Biochemist: How does a nanobody grip a surface where oily side chains lie among acidic ones and exposed backbone? The target is the GrdX protein of Acetomicrobium.

Target: MIIISNNQRVTSFFNENEKVIFVEGSPLRVLREAKKYVHIGYALYGHPLAGNDRLWVNPYRTVVLVGPYKTINSRSVVAIEESIERLCYCVSYFDMNPSRLDDYSLIDYELLISMFPMQEFLIEDEKEVLL

Starting nanobody: QVQLVESGGGLVQAGDSLRLSCAASGRTFSPYGLGWFRQAPGKERERVASIHVIIGRTDYADSVKGRFTISRDNAKRTLYLQMNTLKPEDTAVYYCAALDPMKEYYWGQGTQVTVSS

A model of the two together, with the target as the first chain:
Amino acid sequence: MIIISNNQRVTSFFNENEKVIFVEGSPLRVLREAKKYVHIGYALYGHPLAGNDRLWVNPYRTVVLVGPYKTINSRSVVAIEESIERLCYCVSYFDMNPSRLDDYSLIDYELLISMFPMQEFLIEDEKEVLL
Amino acid sequence: QVQLVESGGGLVQAGDSLRLSCAASGRTFSPYGLGWFRQAPGKERERVASIHVIIGRTDYADSVKGRFTISRDNAKRTLYLQMNTLKPEDTAVYYCAALDPMKEYYWGQGTQVTVSS
């Protein structure tokens, strides 16, 4: 599994088991880095633009990749290429207001965590606490 | 295919320690959930300990908190359960489990742990 992000809140989860790649720059730089891995046989886990109503303004993005596989995943190629194209035509500026950056960073982090549910490994009381 | 193989079970006395190991073999996979489960005779399988790899969170059943420690060695692709101060009620078959991004469970075949009083 590879995690590619421009969000330091996300990259601080680096541990010896997972490859985490920090990318300095906009969400477009994150997607372009992810594209390199898709073209060598990694598959996207989730959609690169999924789960964010503030897609056009959030300056943070995290992409998760699994593999590599022996064959290139055609759905991942289409998804990453379309996502890059859409970001290129996005609103002119990501919101870089310093007073909002921490909230945007937290939103991106929470979207990442939501991709990895472990309900099957939790007891019922712990599941209720996490809701 | 991915195979999980447990080891380190056996017969011990109450108060003793054991270390269980779970090795992954076969193709490389990227689990985000790792855990130890146990099943005593006539009981349902229960979670003993788990790791959420992404958030780095460990969770324990109340009955083992402070006595058991889950850990992993990335270089060896191995999950561990350190079991200290063992009690007769810890007697069970212990299973390791992994949850991958495709929402697939992988289960080991289990290792017997027997704690005599």

Structural biologist: It has to cover the hydrophobic groups without stranding the polar ones. All structures and binding effects here are predicted, not measured. The starting design, our first baseline, uses all three CDR loops, with many contacts along target residues F116 to F121.

Biochemist: What happens in the first round, with S30I in CDR1 and D59V in CDR2?

Structural biologist: Predicted binding is sharply reduced, with no reliable bound structure. Binder S30 hydrogen-bonds to the backbone of target M1, while binder D59 has no lasting partner. Losing the hydroxyl may matter, though the swaps aren't separated.

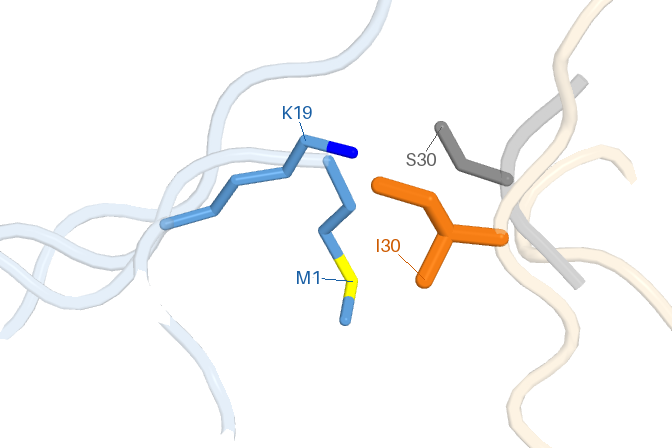
S30I near target M1 and K19, with the old side chain gray, the new one orange and target residues blue. Throughout, dashed lines are the polar contacts of just the one model drawn; the description keeps to bonds found in a majority of the models.

Biochemist: And G33L, H52N, I55F and K103Y, across all three loops?

Structural biologist: Again predicted binding is greatly reduced, and the placement is uncertain. In the baseline, H52 bonds to target F116's backbone, I55 meets target I113, and K103 meets target P117. Binder G33 skims target M118 and F121, so leucine there might crowd them.

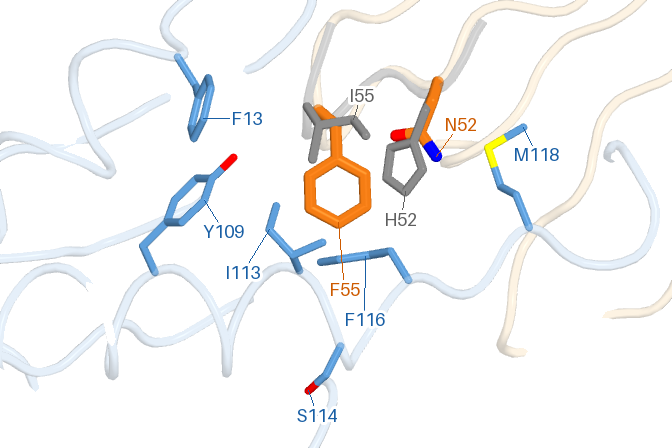
I55F and H52N overlaid on the baseline pose, near target I113, F116 and M118.

Biochemist: What about P31A, Y32F and L34Y in CDR1, plus D59F?

Structural biologist: They leave predicted binding much reduced. Binder Y32 lies against target F116, P117 and M118 and bonds to the P117 backbone; the other positions make little or no contact. Bulk at 34, usually inward-facing, could distort the loop, but no dependable structure shows this.

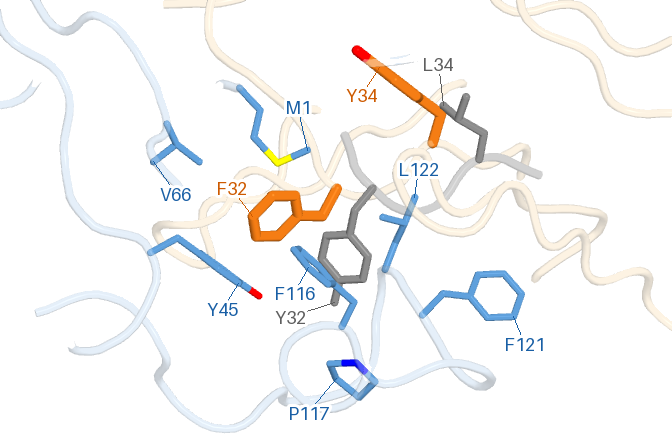
Y32F and L34Y with target F116, P117 and F121.

Biochemist: Suppose we pair G33E with I55G?

Structural biologist: Predicted binding is heavily reduced, with no settled pose. Glutamate would put charge beside hydrophobic target M118 and F121, while glycine removes the side chain touching target I113. Either could hurt.

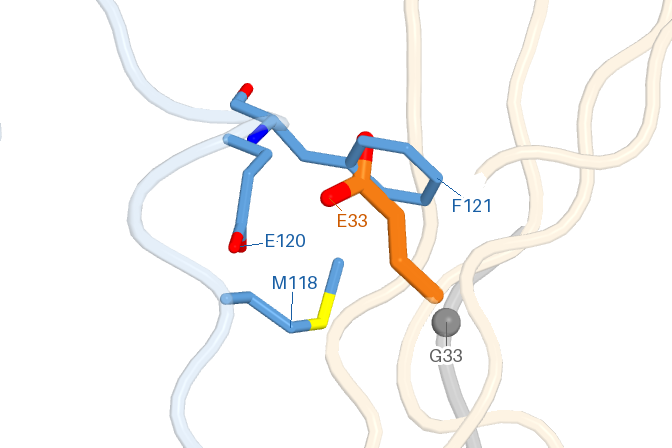
G33E overlaid on the baseline pose, beside target M118, E120 and F121.

Biochemist: How do L34I and, in CDR3, Y105Q fare?

Structural biologist: Predicted binding is reduced. Binder residue 34 still only grazes target F121. Binder Y105 rests against target E120 and F121, whereas glutamine offers a hydrogen bond to the E120 backbone, probably too little to replace the ring's packing.

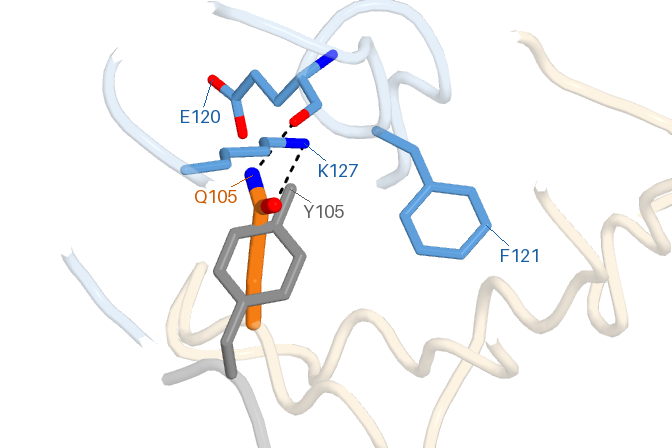
Y105Q with target E120, F121 and K127.

Biochemist: And rewriting CDR2 with H52N, V53N, I54V and I55L?

Structural biologist: That reduces predicted binding and leaves the new contacts unclear. The original stretch touches target M1, E18, I113, F116 and M118. Smaller side chains at binder 52 and 54 may cover this largely hydrophobic surface less well.

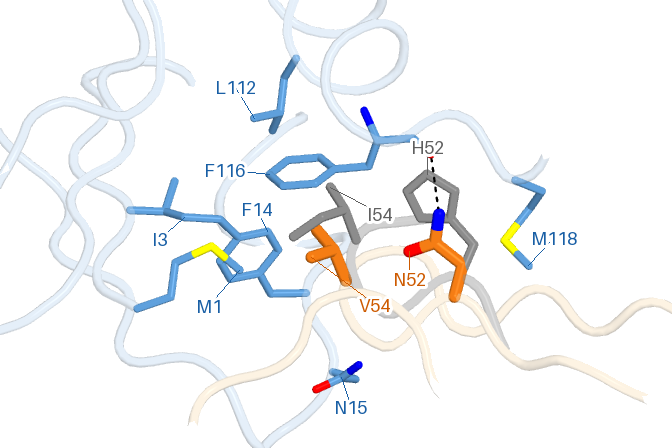
I54V and H52N near target M1, F14, F116 and M118.

Biochemist: What comes of I54T with Y105F?

Structural biologist: A large reduction in predicted binding, without a trustworthy pose. Binder I54 sits against target M1 and F116, which should suit polar threonine poorly. Phenylalanine keeps the ring at 105, but the missing hydroxyl could contribute too.

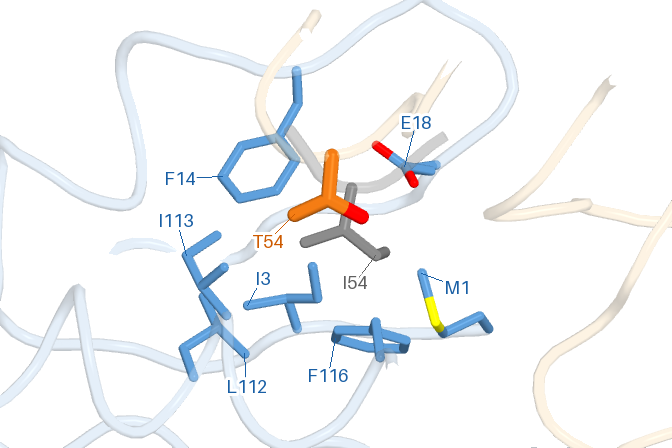
I54T among target M1, F14, I113 and F116.

Biochemist: Then R57S in CDR2, with P101G and K103Y in CDR3?

Structural biologist: Predicted binding is strongly reduced, and no clear complex emerges. Binder R57 has no regular partner, but P101 contacts target Y45 and V66, and K103 target P117. Glycine may cost both packing and loop rigidity.

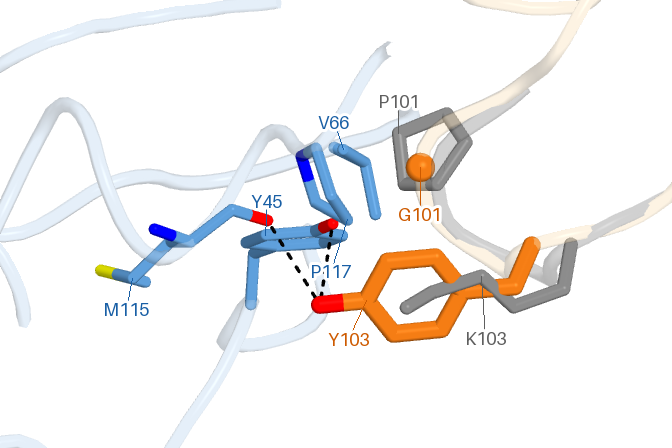
K103Y and P101G beside target Y45, V66 and P117.

Biochemist: What do S50I, V53P and D59E do in CDR2?

Structural biologist: They greatly reduce predicted binding, leaving the pose unresolved. Binder S50 brushes target M118, and V53 leans on target E18. Proline restricts the backbone and removes an amide hydrogen, so it might reshape the loop.

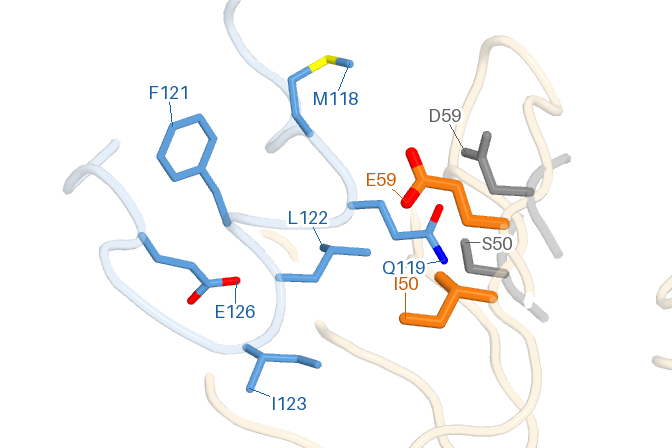
S50I and D59E with target M118, F121 and L122.

Biochemist: And the round combining S30E, G33Y, D59L and Y105V?

Structural biologist: Predicted binding is severely reduced. With no credible pose, I can only suspect crowding at binder 33, loss of serine's bond to target M1, or loss of the ring against target E120 and F121.

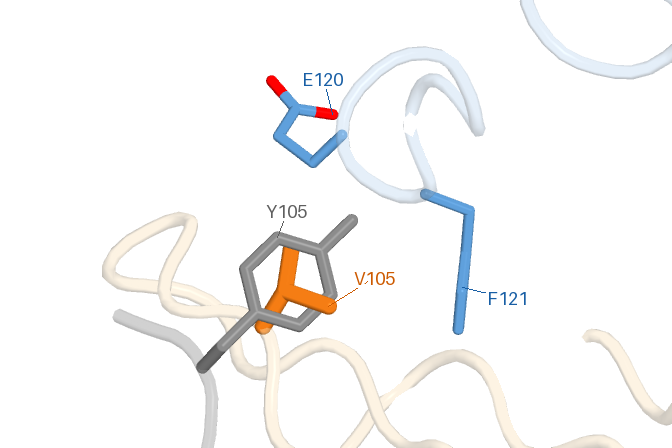
Y105V beside target E120 and F121.

Biochemist: How about G33T, L34F and G35A in CDR1, with R57N?

Structural biologist: Here too predicted binding is far reduced and the geometry doubtful. All three CDR1 positions lightly touch target F121, and all grow, so space may run out. No variant isolates either glycine, however.

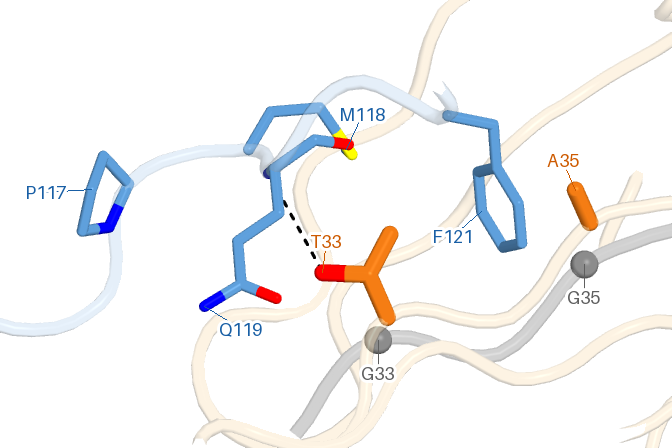
G33T and G35A near target P117, M118 and F121.

Biochemist: What follows from S30R, R57T and D59E?

Structural biologist: Reduced predicted binding. Binder R30 bonds to the backbone of target N17 instead of M1, while binder 57 and 59 stay unengaged. The nanobody shifts, and target E18 loses its packing with binder V53 and salt bridge with framework R72, plausibly outweighing the new bond.

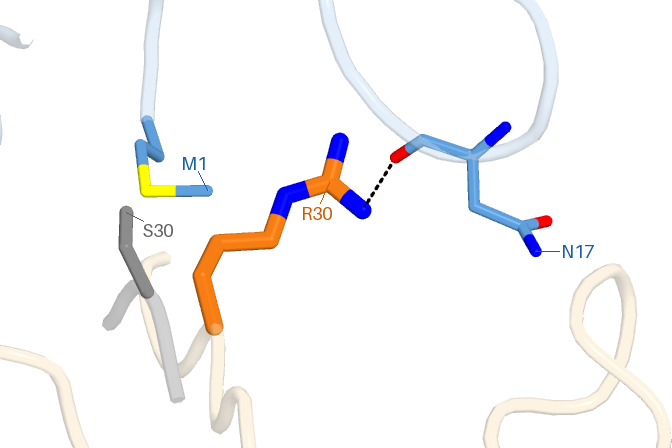
S30R with target M1 and N17.

Biochemist: And S30H, Y32H and Y105W?

Structural biologist: Predicted binding is sharply reduced, with no convincing placement. Histidine at 32 is smaller and more polar than tyrosine, perhaps a poorer cover for target F116 to M118. The other swaps could disturb contacts with target M1, E120 and F121.

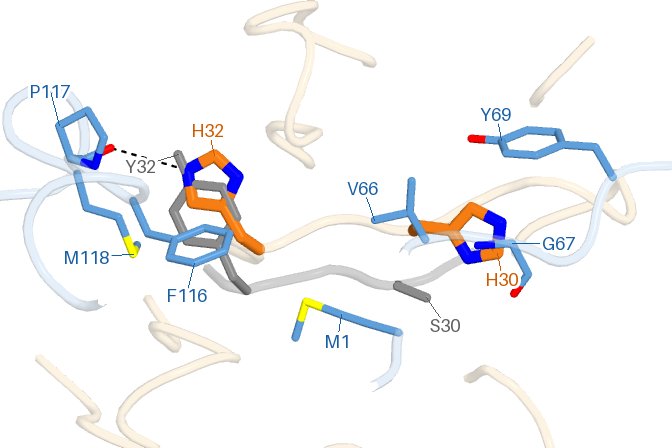
Y32H and S30H near target M1, F116, P117 and M118.

Biochemist: What about Y32W, I54W, E104R and Y105K?

Structural biologist: Predicted binding is improved, and this becomes the baseline. Binder W54 keeps target M1 and F116 and adds F13, F14 and I113, a hydrophobic cluster suited to a broad indole. Binder W32 extends its packing to target E120 but lacks the bond to P117.

Where binder E104 had no steady partner, arginine forms a salt bridge with target E120. Binder K105 pairs with target D125, bonds to the E120 and F121 backbones, and still lies against F121. The pose shifts: binder S30 and V53 lose their contacts, while P101 reaches target M1 and M102 reaches target G67. Both burial and charge matching may help, but no single swap can take the credit.

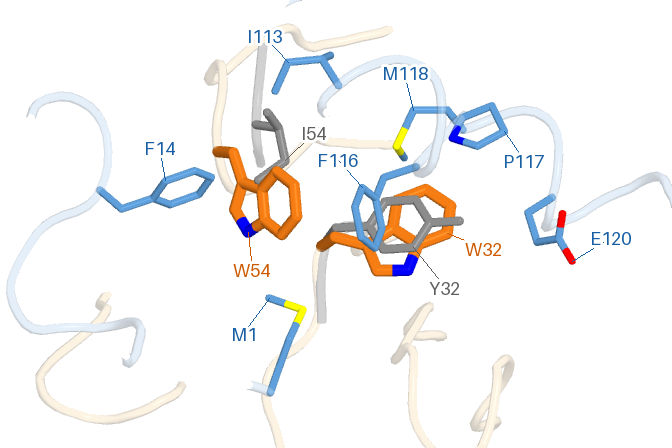
I54W and Y32W, with the old binder overlaid on the new pose, near target M1, F14, I113, F116 and E120.

Biochemist: From there, what do F29S and L34V in CDR1 and I51Q in CDR2 do?

Structural biologist: They improve predicted binding, and all are carried forward. Their own contacts don't explain it: binder 29 stays unengaged, 34 grazes target M118 and F121, and 51 grazes M118. The effect may be indirect, since binder W32 trades packing against target P117 and M118 for bonds to the F116 and P117 backbones. Binder K105 loses its bond to target E120.

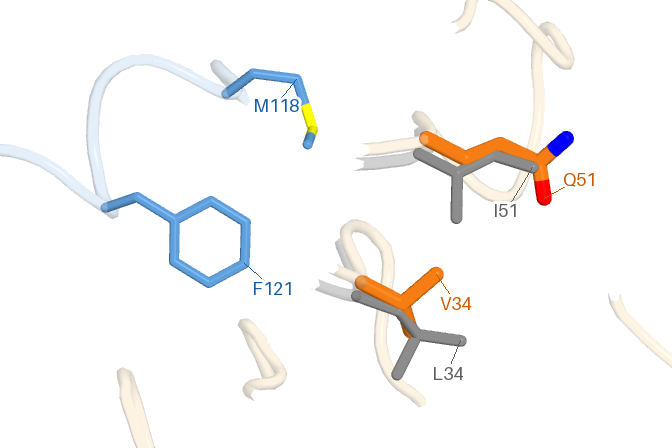
L34V and I51Q with target M118 and F121.

Biochemist: And V34L together with A97P and R104K in CDR3?

Structural biologist: Predicted binding is greatly reduced and the pose indeterminate, so the baseline stands. Binder A97 touches target F121, and proline could disrupt the strand entering CDR3. Binder R104 bridges to target E120 and contacts E126 and V129; lysine keeps the charge but perhaps not that reach.

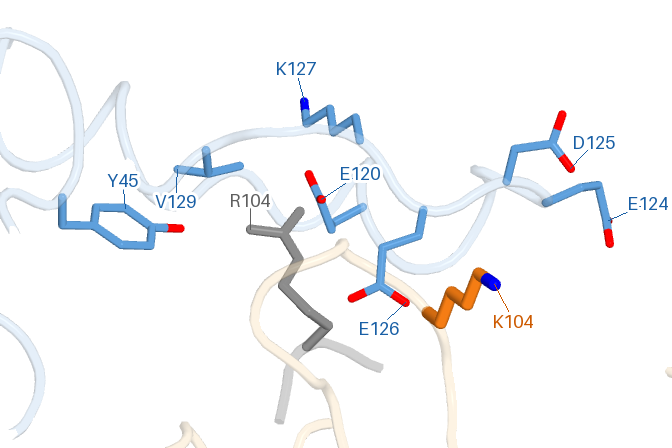
R104K overlaid on the baseline pose, near target E120, E126 and V129.

Biochemist: How does CDR3 respond to M102R and K103Y?

Structural biologist: With improved predicted binding, so both join the baseline. Binder M102 lies along target V66, G67 and Y69. Arginine keeps V66 and Y69 and adds a hydrogen bond to target P68's backbone, a plausible source of the gain. Binder 103 has no stable contact either way, though it might influence the loop, where P101 exchanges target V66 for F116.

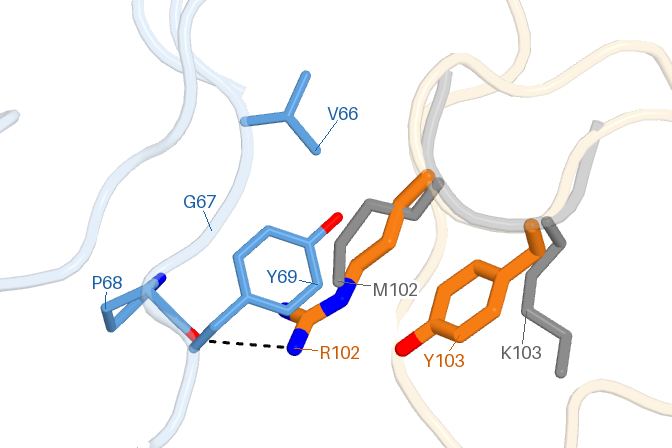
M102R and K103Y beside target V66, G67, P68 and Y69.

Biochemist: What about I55L with R102Y?

Structural biologist: Predicted binding is essentially unchanged, and neither is kept. Leucine touches target F13 and I113 as isoleucine does. Tyrosine loses the bond to target P68 but covers V66, G67 and Y69, and binder P101 returns from target F116 to V66. These exchanges may roughly cancel.

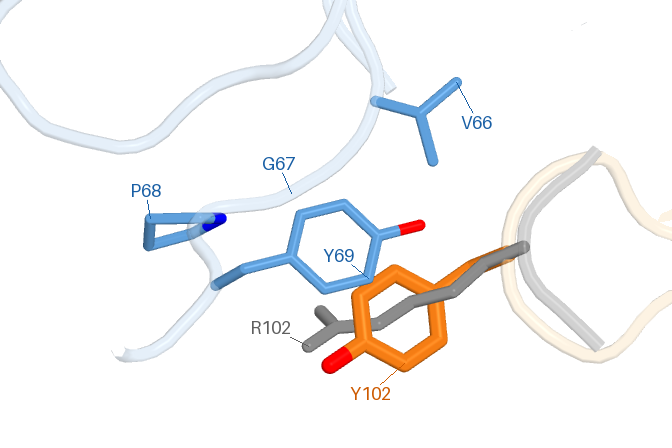
R102Y beside target V66, G67, P68 and Y69.

Biochemist: Which design comes out best overall?

Structural biologist: The one carrying F29S, Y32W, L34V, I51Q, I54W, M102R, K103Y, E104R and Y105K. Its predicted binding is greatly improved over the start, and its interface is modelled with confidence.

Its sequence: QVQLVESGGGLVQAGDSLRLSCAASGRTSSPWGVGWFRQAPGKERERVASQHVWIGRTDYADSVKGRFTISRDNAKRTLYLQMNTLKPEDTAVYYCAALDPRYRKYWGQGTQVTVSS

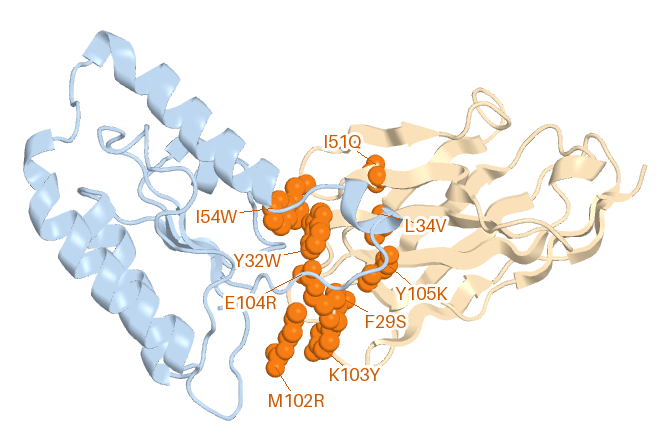
The whole final complex, with the target pale blue, the binder pale orange and side chains that differ from the start as orange spheres.

Biochemist: So what does this target want from a binder?

Structural biologist: The predictions favor broad hydrophobic cover with hydrogen bonds to exposed backbone. That means tryptophan at binder 54 against target M1, F13, F14, I113 and F116, with isoleucine or leucine beside it at 55. Binder W32 and H52 engage the backbone around target F116, P101 meets target M1, Y45 and F116, and binder F37, A97 and L99 surround target F121.

In CDR3, they favor arginine or tyrosine at 102 along target V66 and Y69, and long, positive side chains near the target's acidic tail. In the final model, binder R104 pairs with target E120, while K105 bonds to the backbones of target F121 and I123.

They disfavor combinations that enlarge binder G33, put small or polar residues at 54, replace H52 or P101, or introduce proline at 53 or 97. Because every round changes several residues, these preferences for individual positions remain inferences.